# Editing a minibinder for a TipAS antibiotic-recognition domain

A leucine sits near the end of the target chain, offering a greasy foothold between a glutamate and an arginine. It marks one end of a mostly helical site on a TipAS antibiotic-recognition domain-containing protein from Bacteroidota.

Target sequence: MNPDINTVKARFRDEASEIHLRAMKTFEYNTKKLDRQKDENVFQQLTARYADELKRELSQMAENLLAQYGGGTNKHLLYQDFAHQIAYYVSEWLLKVRSM

The binder has 64 residues and meets the site with two helices and the loop between them.

Starting design: SSESLEEAIRNLLKVMALLFEVYNRIFGGGDPDDDDDYDEEEREFLDGVLDILFFLVLQLISAA

A model of the two together, with the target as the first chain:
Amino acid sequence: MNPDINTVKARFRDEASEIHLRAMKTFEYNTKKLDRQKDENVFQQLTARYADELKRELSQMAENLLAQYGGGTNKHLLYQDFAHQIAYYVSEWLLKVRSM
Amino acid sequence: SSESLEEAIRNLLKVMALLFEVYNRIFGGGDPDDDDDYDEEEREFLDGVLDILFFLVLQLISAA
Repeated sequence: MNPDINTVKARFRDEASEIHLRAMKTFEYNTKKLDRQKDENVFQQLTARYADELKRELSQMAENLLAQYGGGTNKHLLYQDFAHQIAYYVSEWLLKVRSM
Repeated sequence: SSESLEEAIRNLLKVMALLFEVYNRIFGGGDPDDDDDYDEEEREFLDGVLDILFFLVLQLISAA
């Protein structure tokens, strides 16, 4: 039996939170030795690269969840909700990275 | 200010939500019998909106 749309949305949110946290920890680890006064261009290039990777990970999860959902008339709403959540999580990630 | 940047980004997210509503009014409702066709076009639209949004967020952060 296919899960209802609200269950799938909640699953996305839970998994996205974990992916978001892991992406933050990985970024912090990989950038901890940069001197931002000397290396700001490198920091910004890495920020853009990791934001893109975060988007790709969230998008892949969205595709996996959509494949599990039975479809029908609600599939469009689910796509749009996932896109909105991806925008939220990547934007929040960028804000947190900026304030490091 | 950090609060001003956060507000600008939240406004961009609201604009994105409005773009999705406009998309739904023009193209929405989808034909359930033709799932394969509309999924690719909608995915391309949503991915394009996300790419533009993140480009703008990065520009706002650089300017701050």

All structures and binding outcomes here are computational estimates, and none has been measured. Each variant is made from, and compared with, the best design so far, called the reference.

1. Leu5Lys changes a leucine in the binder's first helix that rests against target Leu95 and Arg98. Computed binding goes down, and the starting design remains the reference. The lysine still reaches Arg98 but loses Leu95, probably trading useful nonpolar contact for repulsion between positive charges.

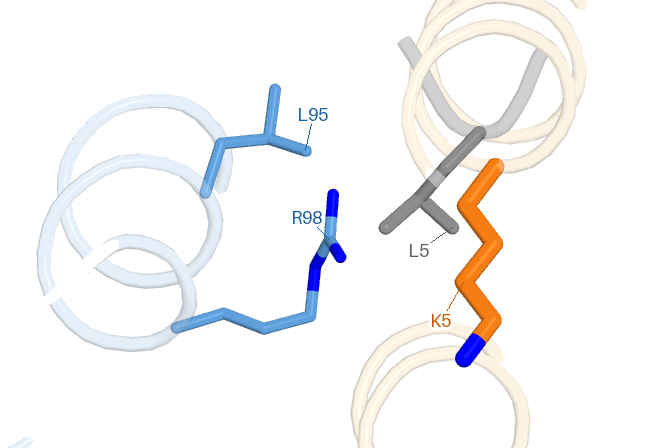
Leu5Lys, with the old side chain in gray, the new one in orange, and target Leu95 and Arg98 in blue. Dashes in these pictures mark polar contacts in a single prediction; the discussion ignores those that don't recur across predictions.

2. Asp39Asn removes the charge from a binder loop residue that grazes target Lys75. Predicted binding is about the same, so the edit is not kept. The asparagine has no lasting contact with the target, which suggests that the original touch contributes little.

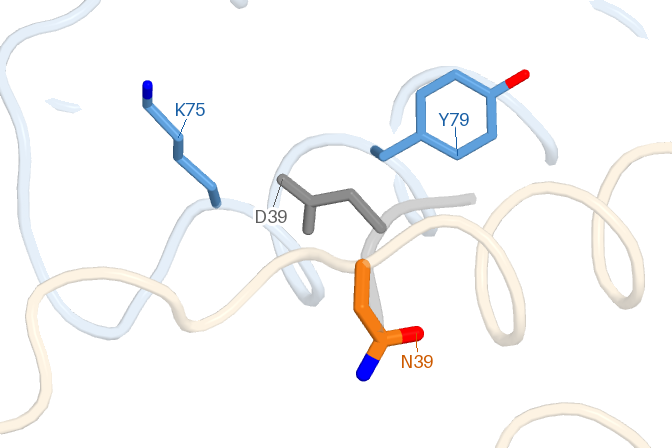
Asp39Asn with target Lys75 and Tyr79.

3. Leu13Met alters a first-helix residue lying against target Ala87 and Tyr88. The edit is predicted to strengthen binding and joins the reference. Methionine touches the same partners, while binder Asp51 now sits near the like-charged target Asp52, so the contacts do not explain the gain. A flexible, unbranched side chain may simply fit this surface better.

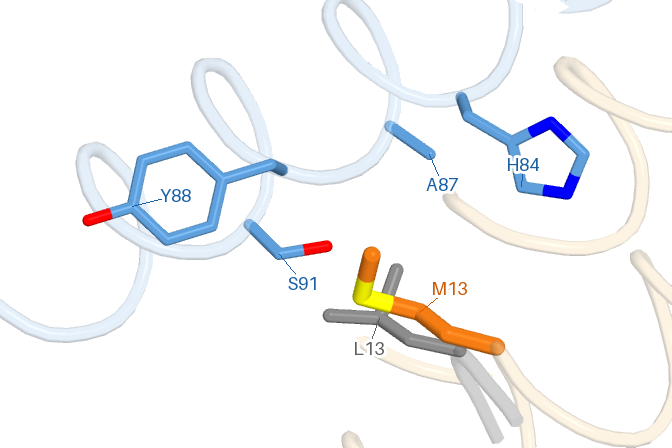
Leu13Met with target His84, Ala87, Tyr88 and Ser91.

4. Phe20Thr replaces a first-helix ring that covers target Gln80, Ala83 and His84. Computed binding drops sharply, and Phe20 stays. The variant cannot be placed on the target with confidence, so its contacts are unknown. A small, polar threonine probably cannot fill the space the ring leaves.

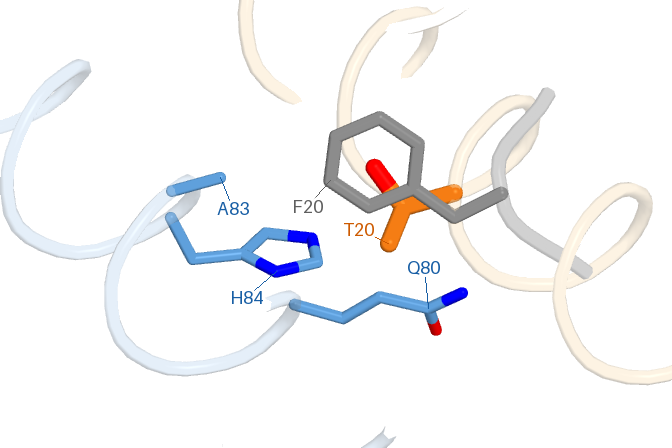
Phe20Thr, laid onto the reference's pose, with target Gln80, Ala83 and His84.

5. Tyr38Ile edits a loop residue that only brushes target Lys75, His76 and Tyr79. Computed binding goes up, making this variant the reference. Isoleucine settles firmly against those residues, and neighboring binder Asp37 gains a salt bridge to Lys75. The more compact side chain seems to let the loop sit closer.

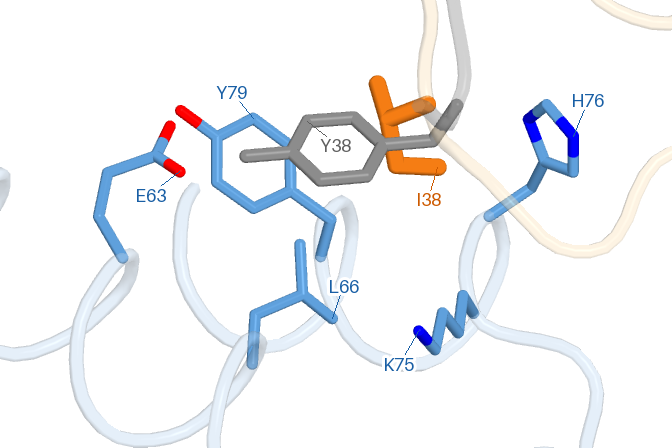
Tyr38Ile with target Glu63, Leu66, Lys75, His76 and Tyr79.

6. Glu6Arg reverses the charge of a first-helix residue in light contact with target Leu95. The swap is predicted to strengthen binding and is carried forward. Arginine forms a salt bridge with target Glu92 and lies along Leu95. It likely suits both neighbors, with a positive tip for the acid and a hydrocarbon stem for the leucine.

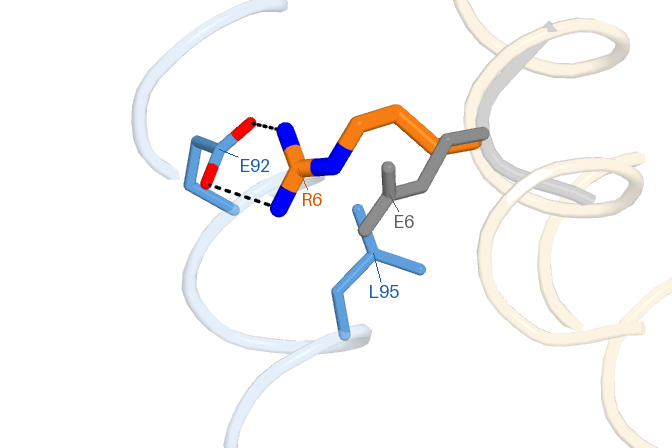
Glu6Arg with target Glu92 and Leu95.

7. Glu42Gly removes a second-helix side chain that leans on target His76 and hydrogen-bonds to both it and Gln80. Computed binding falls, and the reference holds. Glycine makes no stable target contact. The binder's first helix also changes partners: Met16 loses His84 and Ala87, Phe20 picks up Ala87, Glu21 replaces Asn24 in bonding to Gln80, and Tyr23 bonds to His76. The missing glutamate bonds and glycine's tendency to loosen helices could both contribute.

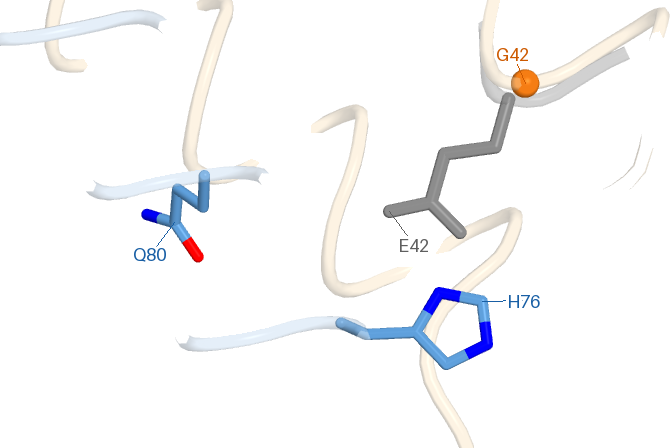
Glu42Gly with target His76 and Gln80.

8. Val57Leu enlarges a second-helix residue that sits against target Leu94. This is predicted to weaken binding greatly, so valine is retained. No reliable bound arrangement emerges to show why. Both side chains are nonpolar, which points to size or shape: there may be no room for leucine's longer reach.

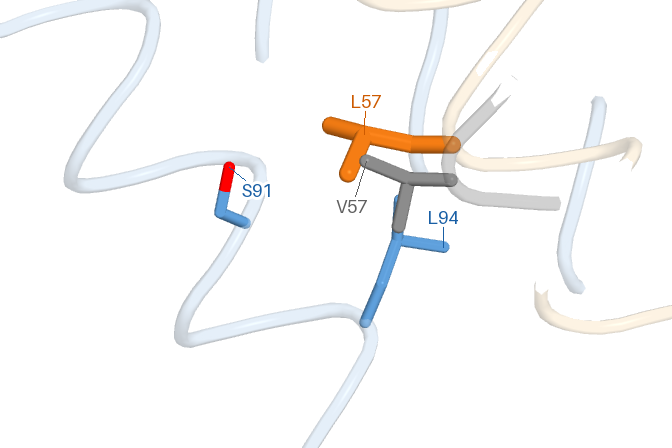
Val57Leu with target Ser91 and Leu94.

9. Pro32Gly exchanges a rigid loop residue, in glancing contact with target Thr73, for a flexible one. Computed binding hardly moves, and the reference keeps its proline. Glycine finds no consistent partner on the target, so neither that contact nor the ring's stiffness appears to matter much.

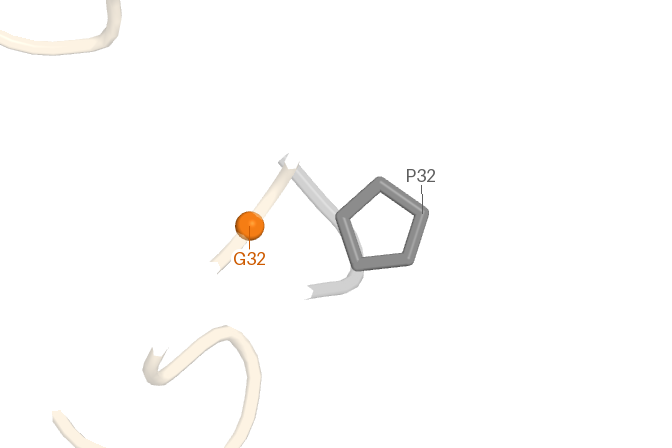
Pro32Gly, with the old binder laid onto the new pose and no target residue near enough to draw.

10. Glu42Thr puts a short polar side chain in place of the glutamate that hydrogen-bonds to target His76 and Gln80. Computed binding goes down, and the edit is dropped. Threonine merely skims His76 and makes neither bond. Together with the glycine variant, this suggests that the position depends on glutamate's reach and hydrogen-bonding tip.

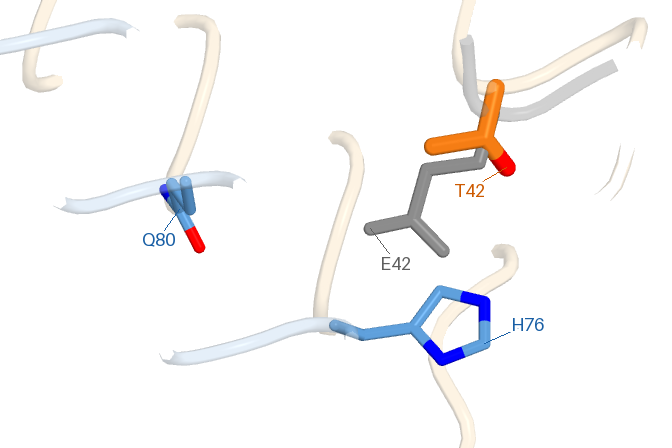
Glu42Thr with target His76 and Gln80.

11. Asp39Asn returns on the current reference, where this loop aspartate has no regular contact with the target. Predicted binding is essentially unchanged, as is the reference. Asparagine also stays clear of the target, so the charge here seems unimportant.

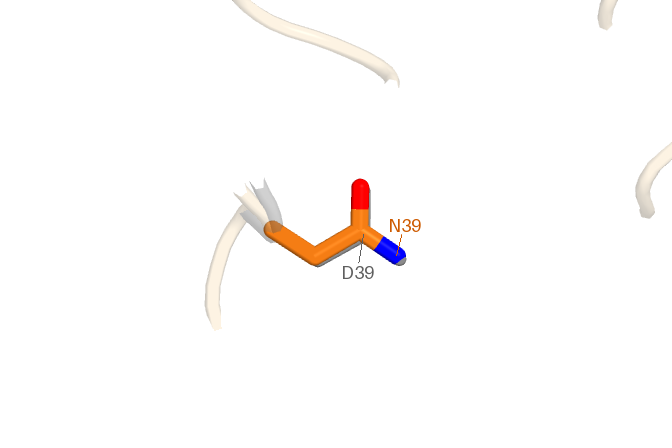
Asp39Asn, with no target residue near enough to draw.

12. Ile61Phe places a ring near the end of the second helix, where isoleucine meets target Leu94 and Arg98. Computed binding falls steeply, and Ile61 stays. Phenylalanine keeps those partners and adds Leu95, but distant contacts suffer. Binder Glu42 loses its bond to Gln80, Arg43 no longer rests on Glu63, and Asp47 trades its salt bridge with Lys55 for a hydrogen bond to Tyr79. The bulky ring may lever the whole helix out of position.

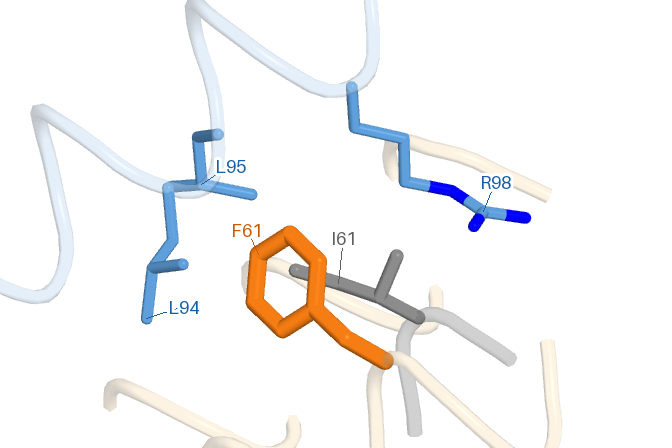
Ile61Phe with target Leu94, Leu95 and Arg98.

13. Arg6Leu makes a nonpolar residue of the arginine that pairs with target Glu92 and lies on Leu95. The edit is predicted to weaken binding and is set aside. Leucine cannot form the salt bridge and scarcely reaches Leu95. Arginine's lead over both glutamate and leucine probably comes from combining length with positive charge.

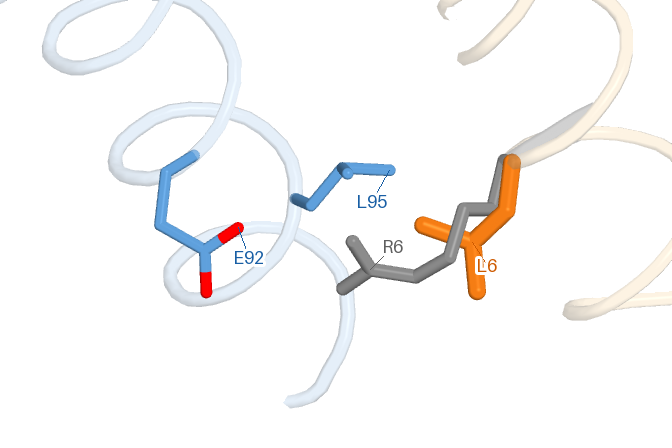
Arg6Leu with target Glu92 and Leu95.

14. Tyr23Asn shrinks a first-helix residue that only grazes target Gln80. Computed binding goes down by a wide margin, leaving the reference as it is. Asparagine has no firm target contact, binder Glu42 loses its bond to Gln80, and binder Asp51 is no longer near target Asp52. These changes hardly account for so large a drop; the tyrosine may help brace the binder's own helices.

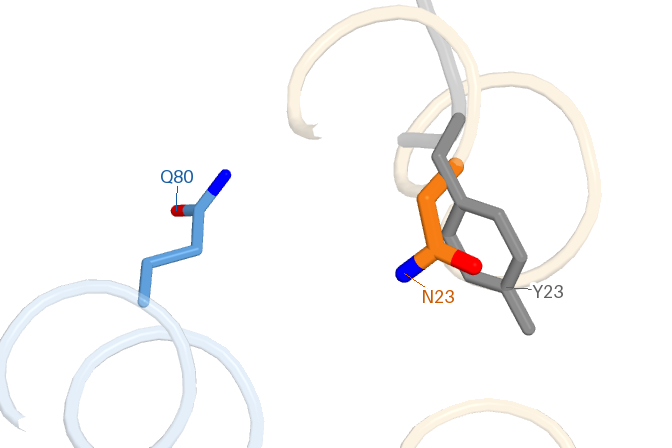
Tyr23Asn with target Gln80.

15. Ile9Glu introduces a charge where the first helix presses on target Leu95. Predicted binding is far weaker, and isoleucine is kept. The variant has no dependable placement on the target. A likely cause is the cost of burying an acid against a leucine, with the acidic target Glu92 in the same region.

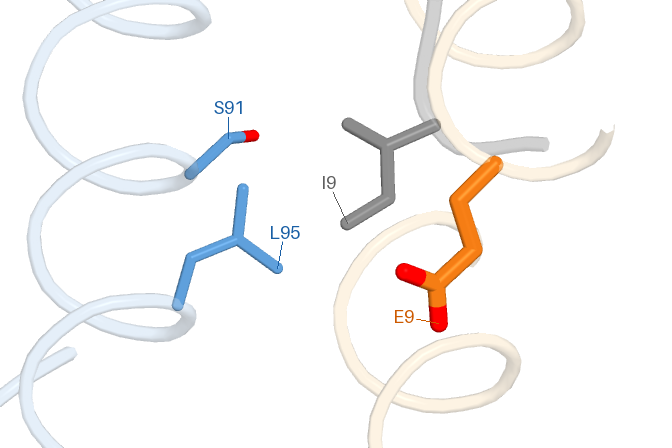
Ile9Glu, laid onto the reference's pose, with target Ser91 and Leu95.

16. Ile9Phe replaces the same isoleucine, still against target Leu95, with a larger nonpolar residue. Computed binding drops heavily, and the reference stands. The ring touches target Ser91 as well as Leu95, but binder Arg6 loses its salt bridge to Glu92 and binder Phe20 loses contact with Gln80. With the glutamate result, this suggests a spot that needs both nonpolar character and modest size.

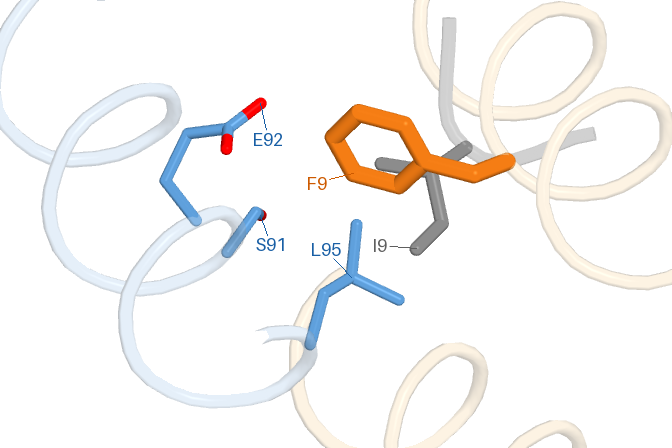
Ile9Phe with target Ser91, Glu92 and Leu95.

The best design overall carries Leu13Met, Tyr38Ile and Glu6Arg. Its computed binding is far stronger than the starting design's, and its interface is predicted with confidence.

Final design: SSESLREAIRNLMKVMALLFEVYNRIFGGGDPDDDDDIDEEEREFLDGVLDILFFLVLQLISAA

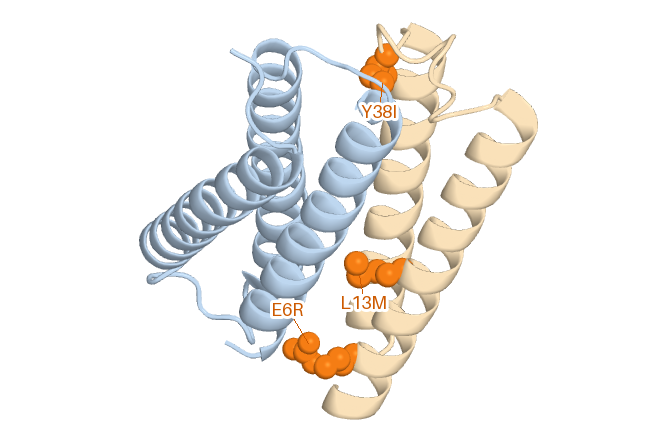
The final complex, with the target in pale blue, the binder in pale orange, and the side chains changed by Glu6Arg, Leu13Met and Tyr38Ile as orange spheres.

Against this target, the predictions favor a closely fitted nonpolar face. Target Leu94 and Leu95 are best met by aliphatic side chains, here binder Leu5, Ile9, Val57 and Ile61. The stretch from target Gln80 to Tyr88 favors a flexible methionine at binder position 13 and a large ring at 20, while the patch around target Lys75, His76 and Tyr79 prefers a compact isoleucine at 38. Binder Met16, Leu46, Leu50, Phe54 and Leu58 also line this face, though no variant tests them.

Around that face, the predictions favor long side chains with matching polar partners: binder Arg6 for target Glu92, and binder Glu42 for target His76 and Gln80. They also favor keeping binder Tyr23 despite its slight contact, whereas the edits at loop positions 32 and 39 make little difference. They argue against charge at binder positions 5 and 9, shorter side chains at 20, 23 and 42, and extra bulk at 9, 57 and 61, even when the larger residue touches more of the target.